The target is tRNA 2-thiouridine synthesizing protein A from Kordiimonas, and its site poses a mixed chemical problem. Nonpolar side chains on a helix and neighbouring strands lie close to several aspartates, so a binder must cover greasy surface without leaving charges buried and unpaired. Here the binder is a nanobody, numbered sequentially along its chain, as is the target. Every structure and binding effect below is computed rather than measured.

Target sequence: MDDTDERFAAHLDVTGMLCPMPVLRTRRKLDDLSPGDMLLVEASDPAVVQDMPAFCSMAGHTLVMARVEGDKYLFEIRKGDADDA

Starting nanobody: QVQLQESGGGLVQAGGSLRLSCAASGSTSNIVGSGWYRQAPGKEREFVAGIFSSGSTNYADSVKGRFTISRDNAKNTVYLQMNSLKPEDTAVYYCAVPAARRAPGSSVVILANLYWGQGTQVTVSS

Predicted starting complex, target first:
């Protein structure tokens, strides 16, 4: 329960949100975090399967894991250094 | 790899109906959901409807009550029934399917790719 939450500085639930909102909300949440922080994102729009890795690559974040649990797509993202991209 | 074949588009009068089909072939056991998207001229692609392997569905507000997504598992085909069509529904409609695989020696199901169909034109005249 709390052990998996200890890896993540934040948890963002964007299930029910549709393109482009899941990626936009992820960007905004990451802006509040520090480099090296982990973010867990839960989403349900199939487009995020393509859009989330693309966003991480372009923004200089690391997509540590992309997986499926039930009706949710889960993304584990480590915030990169904005200036060091 | 997954291949998608869309069909069922065409020209229809406002108030009419169309049924789109998206037939999947190839590594279809890797599919973990399906969605329909549309792109009108000069606009960004938008989500229309989605269905998970569980059968759970989701719709854009602009199509709720008019469009129905469904699936025939025996045929590996996803349908979009479009009723009460309006001129603003005019767009190229694409199906997309996320694919995943089980990691060797693990219960974790890892997302791999999103596959897209070629698109089918829907034109709704006034």
């Amino acid at each position: 329960m709390d052990d998996t939450d200890e890896r993540f500085a934040a948890h963002l639930d964007v299930t029910g949100m549709l393109c482009p909102m899941p990626v936009l909300r992820t960007r905004r949440k990451l802006d509040d975090l520090s480099p090296g922080d982990m973010l867990l994102v839960e989403a349900s729009d199939p487009a995020v399967v393509q859009d989330m890795p693309a966003f991480c690559s372009m923004a200089g974040h690391t997509l540590v894991m992309a997986r499926v649990e039930g009706d949710k797509y889960l993304f584990e993202i480590r915030k990169g250094d904005a200036d060091d991209a | 790899q997954v291949q998608l074949q869309e069909s069922g588009g065409g020209l229809v009068q406002a108030g009419g109906s169309l049924r789109l089909s998206c037939a999947a072939s190839g590594s279809t056991s890797n599919i973990v959901g399906s969605g329909w998207y549309r792109q009108a001229p000069g606009k960004e692609r938008e989500f229309v409807a989605g269905i998970f392997s569980s059968g759970s569905t989701n719709y854009a507000d602009s199509v709720k009550g008019r469009f129905t997504i469904s699936r025939d598992n025996a045929k590996n085909t996803v349908y979009l029934q479009m009723n009460s069509l309006k001129p603003e529904d005019t767009a190229v409609y694409y199906c997309a399917v996320p694919a995943a695989r089980r990691a060797p020696g693990s219960s974790v199901v890892i997302l791999a790719n999103l596959y897209w169909g070629q698109g089918t034109q829907v034109t709704v005249s006034s």

Each trial makes substitutions in the template, meaning the best design so far, and is compared with it.

## Trial 1: V108T/V109R

Q: In the binder's CDR3, V108 rests against target R67, while V109 touches target V68 and shares a backbone hydrogen bond with it. Can V108T/V109R be regarded as beneficial for engaging the target?

A: Yes, it is predicted to be beneficial, and it becomes the template. T108 and R109 keep the same contacts, so these do not explain the gain. More polar side chains may suit this strand edge, but neither substitution can be credited alone.

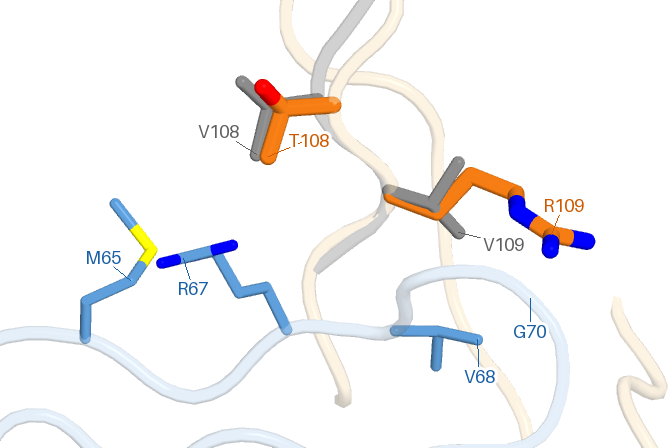
V108T/V109R near target M65, R67, V68 and G70, with old side chains gray, new ones orange and target residues blue. Dashes in these pictures mark polar contacts in a single prediction; some don't hold up in repeat predictions, and the text doesn't count them.

## Trial 2: L111A/L114K

Q: CDR3 L111 sits among target V49, A66, R67, V68, Y73 and F75, bonding to the A66 backbone. Binder L114 covers target P46, A47, V49 and Q50. Should I expect L111A/L114K to leave binding intact, or change it?

A: Expect a large change for the worse. The variant has no reliable pose, and the template stays. Alanine probably leaves a cavity, while lysine brings charge onto a largely nonpolar helix face. Either could be responsible.

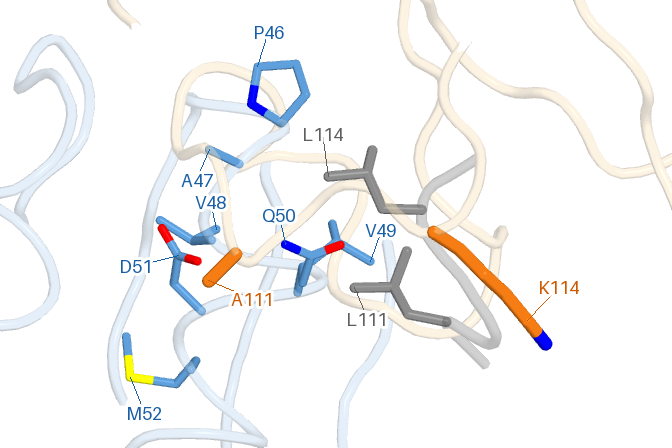
L111A/L114K overlaid on the template's pose, with target P46, A47, V49 and Q50 among the residues drawn.

## Trial 3: A99T

Q: A99, in CDR3, has no lasting contact with the target. Does the A99T variant lose or gain affinity relative to the template?

A: It gains predicted affinity and is carried forward. T99 makes no lasting contact either, and binder L111 stops touching target V68. The contacts offer no explanation, though a branched side chain might help shape the loop.

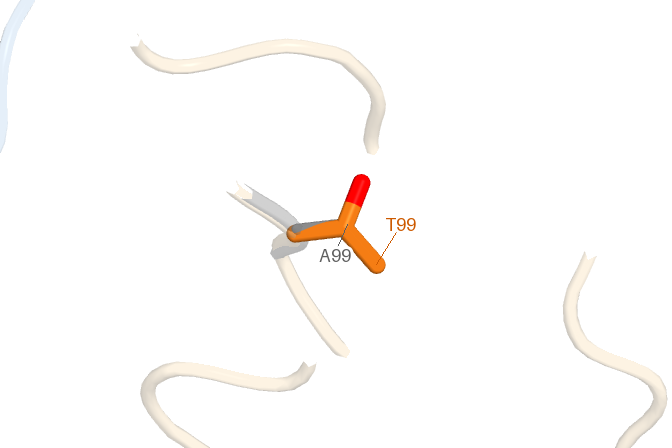
A99T, with no target residue near enough to draw.

## Trial 4: G33S/L111F

Q: G33, in CDR1, grazes target Y73. Binder L111 nestles among target V49, A66, R67, Y73 and F75. Can G33S/L111F be considered helpful?

A: No, it is predicted to be highly detrimental and is dropped. No dependable complex emerges. A rigid phenyl ring may not fit where leucine does, although losing glycine's backbone freedom could also matter.

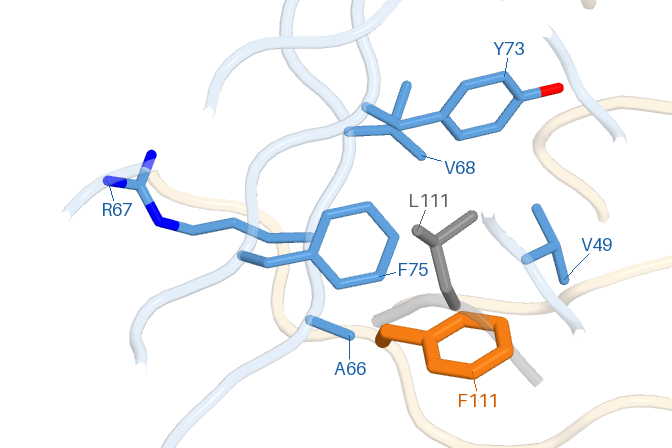
L111F with target V49, A66, R67, V68, Y73 and F75.

## Trial 5: P98T/L111W

Q: CDR3 P98 lies against target P46, V49 and Y73, and binder L111 shares the last two partners. Will P98T/L111W leave binding intact, or change it?

A: Predicted binding changes greatly for the worse, so the template stands. The binder cannot be placed with confidence. Smaller and larger replacements for L111 have both fared badly, suggesting a pocket sized for leucine. Each came with another substitution, however, and here threonine also removes proline's constraint on the loop.

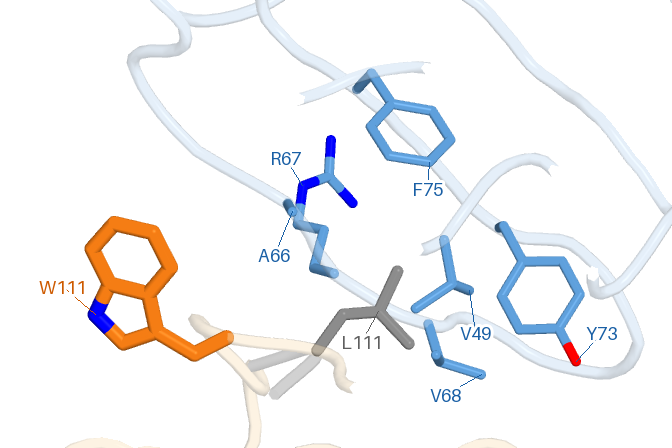
L111W with target V49, A66, R67, V68, Y73 and F75.

## Trial 6: S56N/R109F

Q: CDR2 S56 hydrogen-bonds to target D71, and binder R109 holds target V68 through backbone pairing and packing. Does S56N/R109F lose or gain affinity?

A: Neither gain nor loss is predicted, and the template is kept. N56 still bonds to D71, and F109 preserves both interactions with V68. Valine, arginine and phenylalanine all support this pairing, so position 109 probably works largely through its backbone.

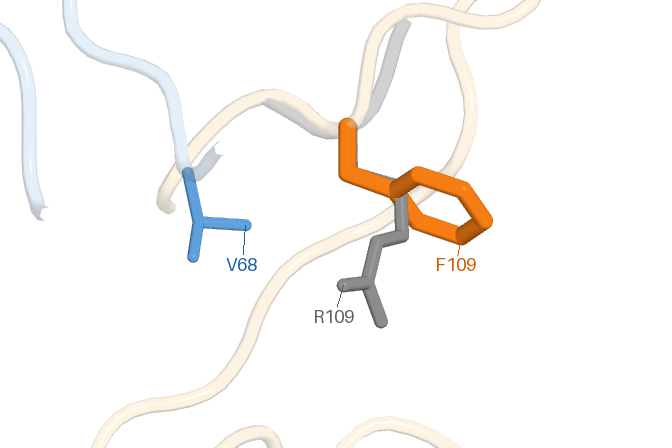
R109F beside target V68.

## Trial 7: V32M/N58S

Q: CDR1 V32 brushes target V68 and Y73, while CDR2 N58 brushes target L18 and S44. Can V32M/N58S be regarded as an improvement?

A: No, it is computed to be detrimental and is set aside. M32 settles against V68 and bonds to Y73 through its backbone, and binder L111 regains V68, while S58 loses touch with the target. The contacts do not clearly account for the decline, and adding some evidently does not guarantee a better design.

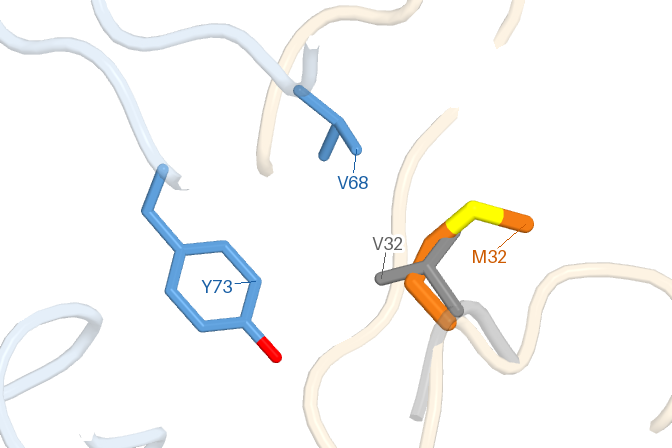
V32M with target V68 and Y73.

## Trial 8: A112S/N113T

Q: In CDR3, A112 has no persistent target contact, and N113 only skims target V49. Should I expect A112S/N113T to preserve binding, or alter it?

A: Expect a change for the better, and this variant becomes the template. S112 and T113 each just skim V49, which hardly explains the gain. Together they may favor a loop shape that presents the flanking binder residues L111 and L114 well.

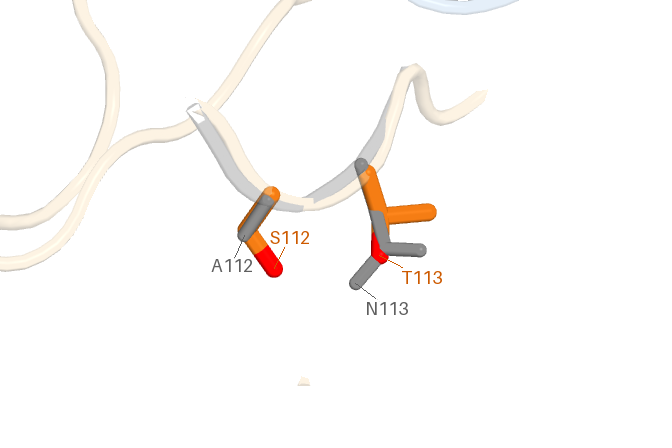
A112S/N113T, with no target residue within drawing range.

## Trial 9: F52Y/P98R

Q: CDR2 F52 leans on target S44 and D71, and binder P98 on target P46, V49 and Y73. Could you tell me whether F52Y/P98R loses or gains affinity?

A: It suffers a large predicted loss and is discarded. No trustworthy pose remains. A long, charged arginine seems ill suited to proline's compact nonpolar niche, but the added hydroxyl at binder position 52 cannot be ruled out.

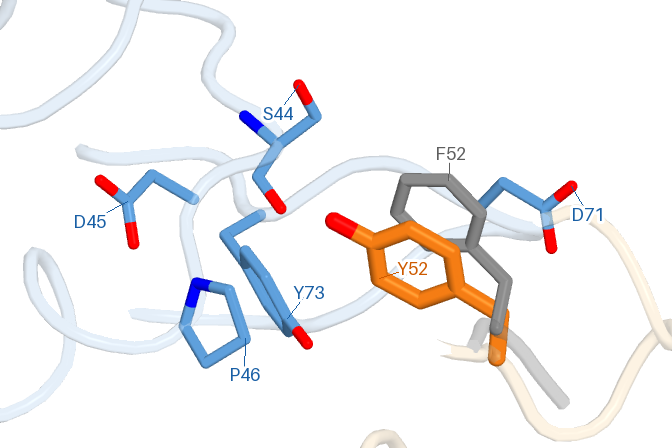
F52Y overlaid on the template's pose, near target S44, D45, P46, D71 and Y73.

## Trial 10: F52M

Q: The binder's F52 still lies against target S44 and D71. Can F52M be regarded as beneficial?

A: Yes, the prediction shows a benefit, and M52 joins the template. Methionine keeps only the D71 contact, but binder V32 now meets target V68 and bonds to target Y73 through its backbone, while binder F47 reaches target D45. A slimmer, flexible side chain plausibly lets the surrounding surface seat more closely.

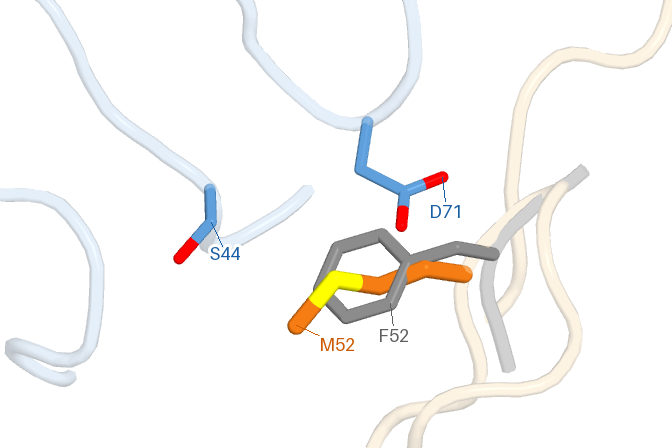
F52M with target S44 and D71.

## Trial 11: S56D

Q: In this template, CDR2 S56 only lightly touches target D71. Will S56D leave binding intact, or change it?

A: Binding is predicted to stay essentially intact, and serine is retained. D56 puts a negative charge near D71, which would ordinarily be unfavorable. The position may be exposed enough for water to screen the repulsion, consistent with its tolerance of asparagine.

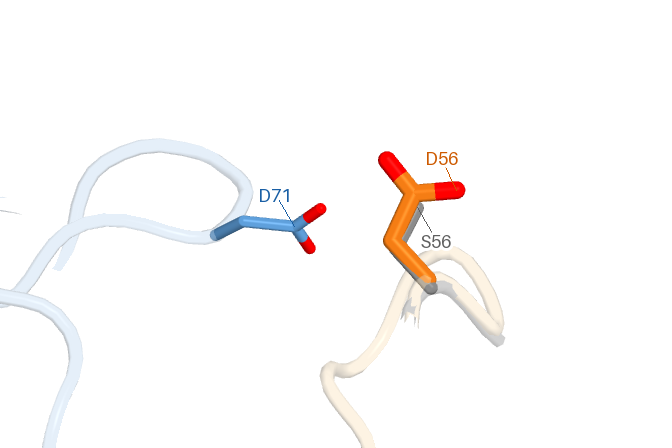
S56D beside target D71.

## Trial 12: N58S/Y59F

Q: In CDR2, N58 grazes target G16 and L18, and Y59 grazes L18 too. Does the N58S/Y59F variant gain or lose affinity?

A: It does neither in the prediction, so the template is unchanged. Both positions lose their faint contacts, which apparently contribute little. This hints that V32M caused the decline in trial 7, although the template and accompanying substitution differ.

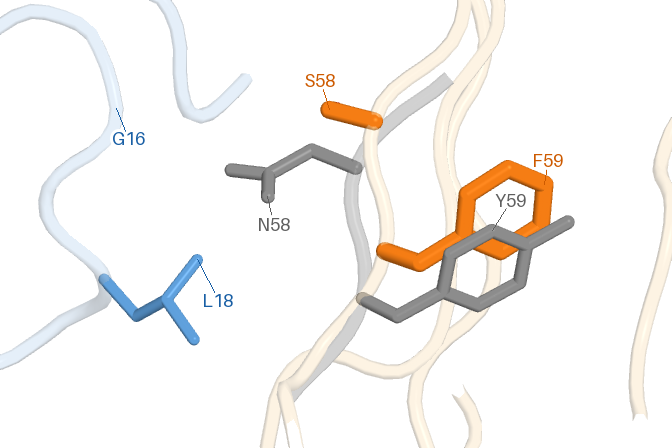
N58S/Y59F with target G16 and L18.

## Trial 13: G35Y

Q: G35, in CDR1, makes glancing contact with target P46. Can G35Y be counted as helpful for engaging the target?

A: No, it is predicted to be very detrimental and is not kept. Y35 presses on P46 and hydrogen-bonds to target Y73, and binder Y37 also gains contact with P46. However, Y37 loses its bond to the target's A47 backbone, and binder V32 loses its hold on target V68 and Y73. The ring probably acts as a wedge where glycine allows a close approach.

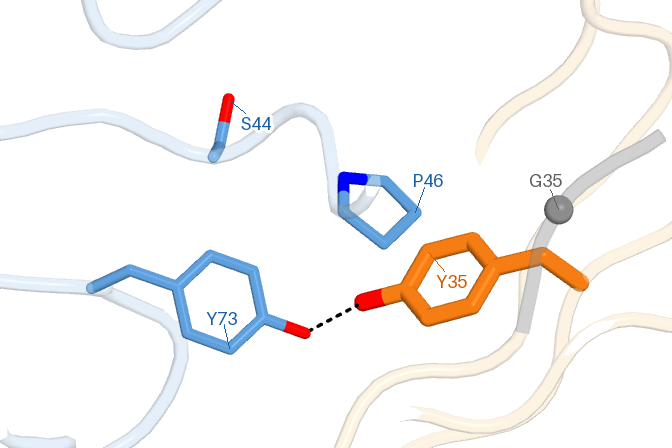
G35Y with target S44, P46 and Y73.

## Trial 14: P98M

Q: CDR3 P98 contacts target P46, V49 and Y73. Should I expect P98M to preserve binding, or change it?

A: Expect it to become much worse, leaving the template in place. No convincing pose is found, and this time the substitution at 98 is isolated. Nonpolar character is evidently insufficient. Proline's compact ring and restricted backbone probably matter, which also fits the variants carrying threonine and arginine.

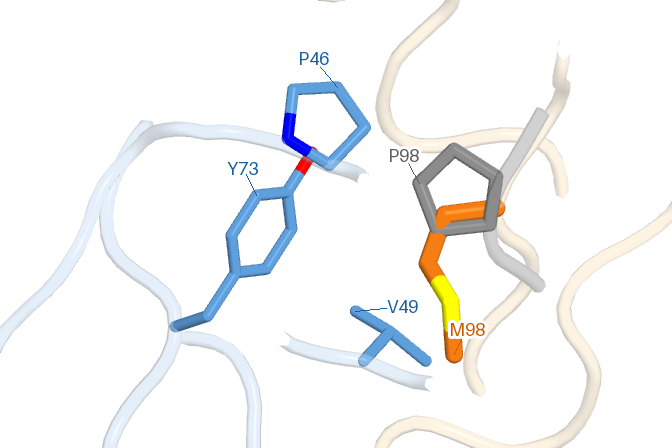
P98M overlaid on the template's pose, with target P46, V49 and Y73.

## Trial 15: G35P/R109K

Q: Binder G35 just reaches target P46, while binder R109 lies along target V68 and pairs with its backbone. Does G35P/R109K lose or gain affinity?

A: It loses heavily in predicted affinity and is dropped. Its placement on the target is uncertain. Lysine is a conservative choice at a tolerant position, so proline is the likelier cause, perhaps by distorting the binder's backbone or crowding P46. The pair does not prove this.

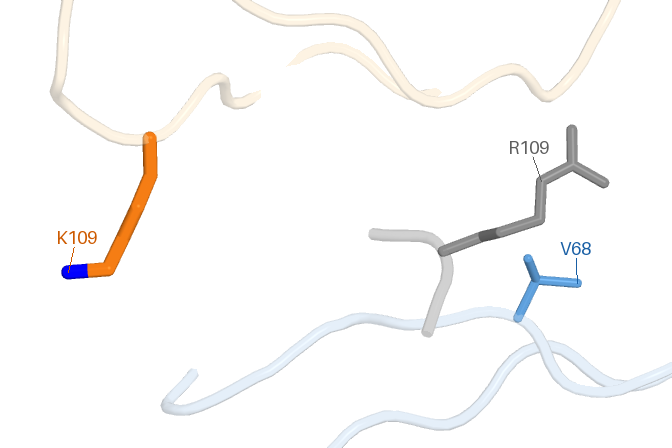
R109K overlaid on the template's pose, beside target V68.

## Trial 16: S112Q

Q: CDR3 S112 has a slight brush with target V49. Can S112Q be regarded as beneficial?

A: No, it is predicted to be inconsequential, and serine stays. Q112 makes no lasting target contact, while binder L111 again touches target V68. The longer side chain probably finds room in solvent.

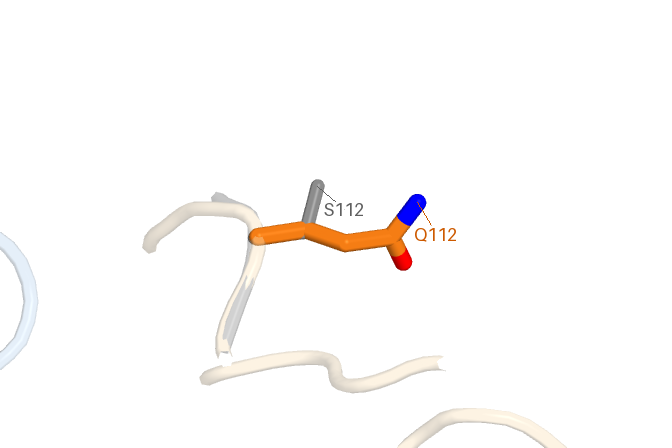
S112Q, with no target residue close enough to show.

## What the target wants

The best design is the template from trial 10, carrying F52M/A99T/V108T/V109R/A112S/N113T. It is predicted to bind far better than the start, with a confidently modelled interface.

Final nanobody: QVQLQESGGGLVQAGGSLRLSCAASGSTSNIVGSGWYRQAPGKEREFVAGIMSSGSTNYADSVKGRFTISRDNAKNTVYLQMNSLKPEDTAVYYCAVPTARRAPGSSTRILSTLYWGQGTQVTVSS

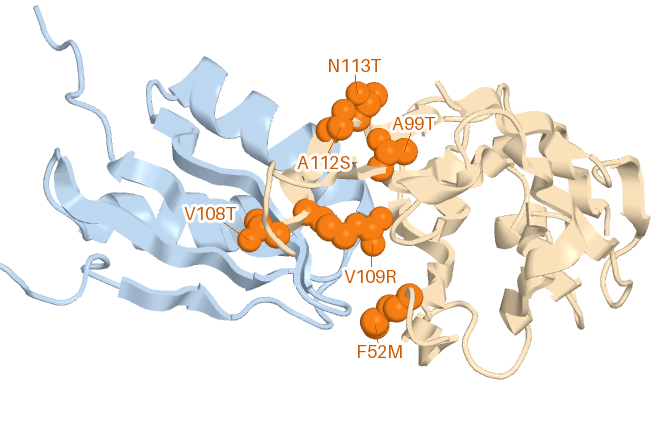
The final complex, with the target pale blue, the binder pale orange and side chains that differ from the start as orange spheres.

The predictions favor a closely fitted nonpolar core from CDR3: P98 against target P46, V49 and Y73, L111 among target V49, Y73 and F75, and L114 on the helix. The evidence is firmest for proline, since the leucines were only replaced in pairs of substitutions. Binder positions 109 and 111 pair with the backbones of target V68 and A66, and 109 accepts varied side chains.

Around this core, binder Y37 bonds to target D45 and A47, binder R45 forms a salt bridge with target D51, and binder W116 bonds to target Q50. Binder F47 covers target L18. These framework residues were never varied. In CDR2, S53 and S54 bond to target D71, and flexible methionine is favored over phenylalanine at 52.

The predictions argue against adding bulk at binder position 35, replacing P98 and, less certainly, resizing L111 or charging position 114. Binder positions 56, 58, 59 and 112 appear more forgiving. Small polar residues beside the CDR3 anchors are favored even though they add almost no contact.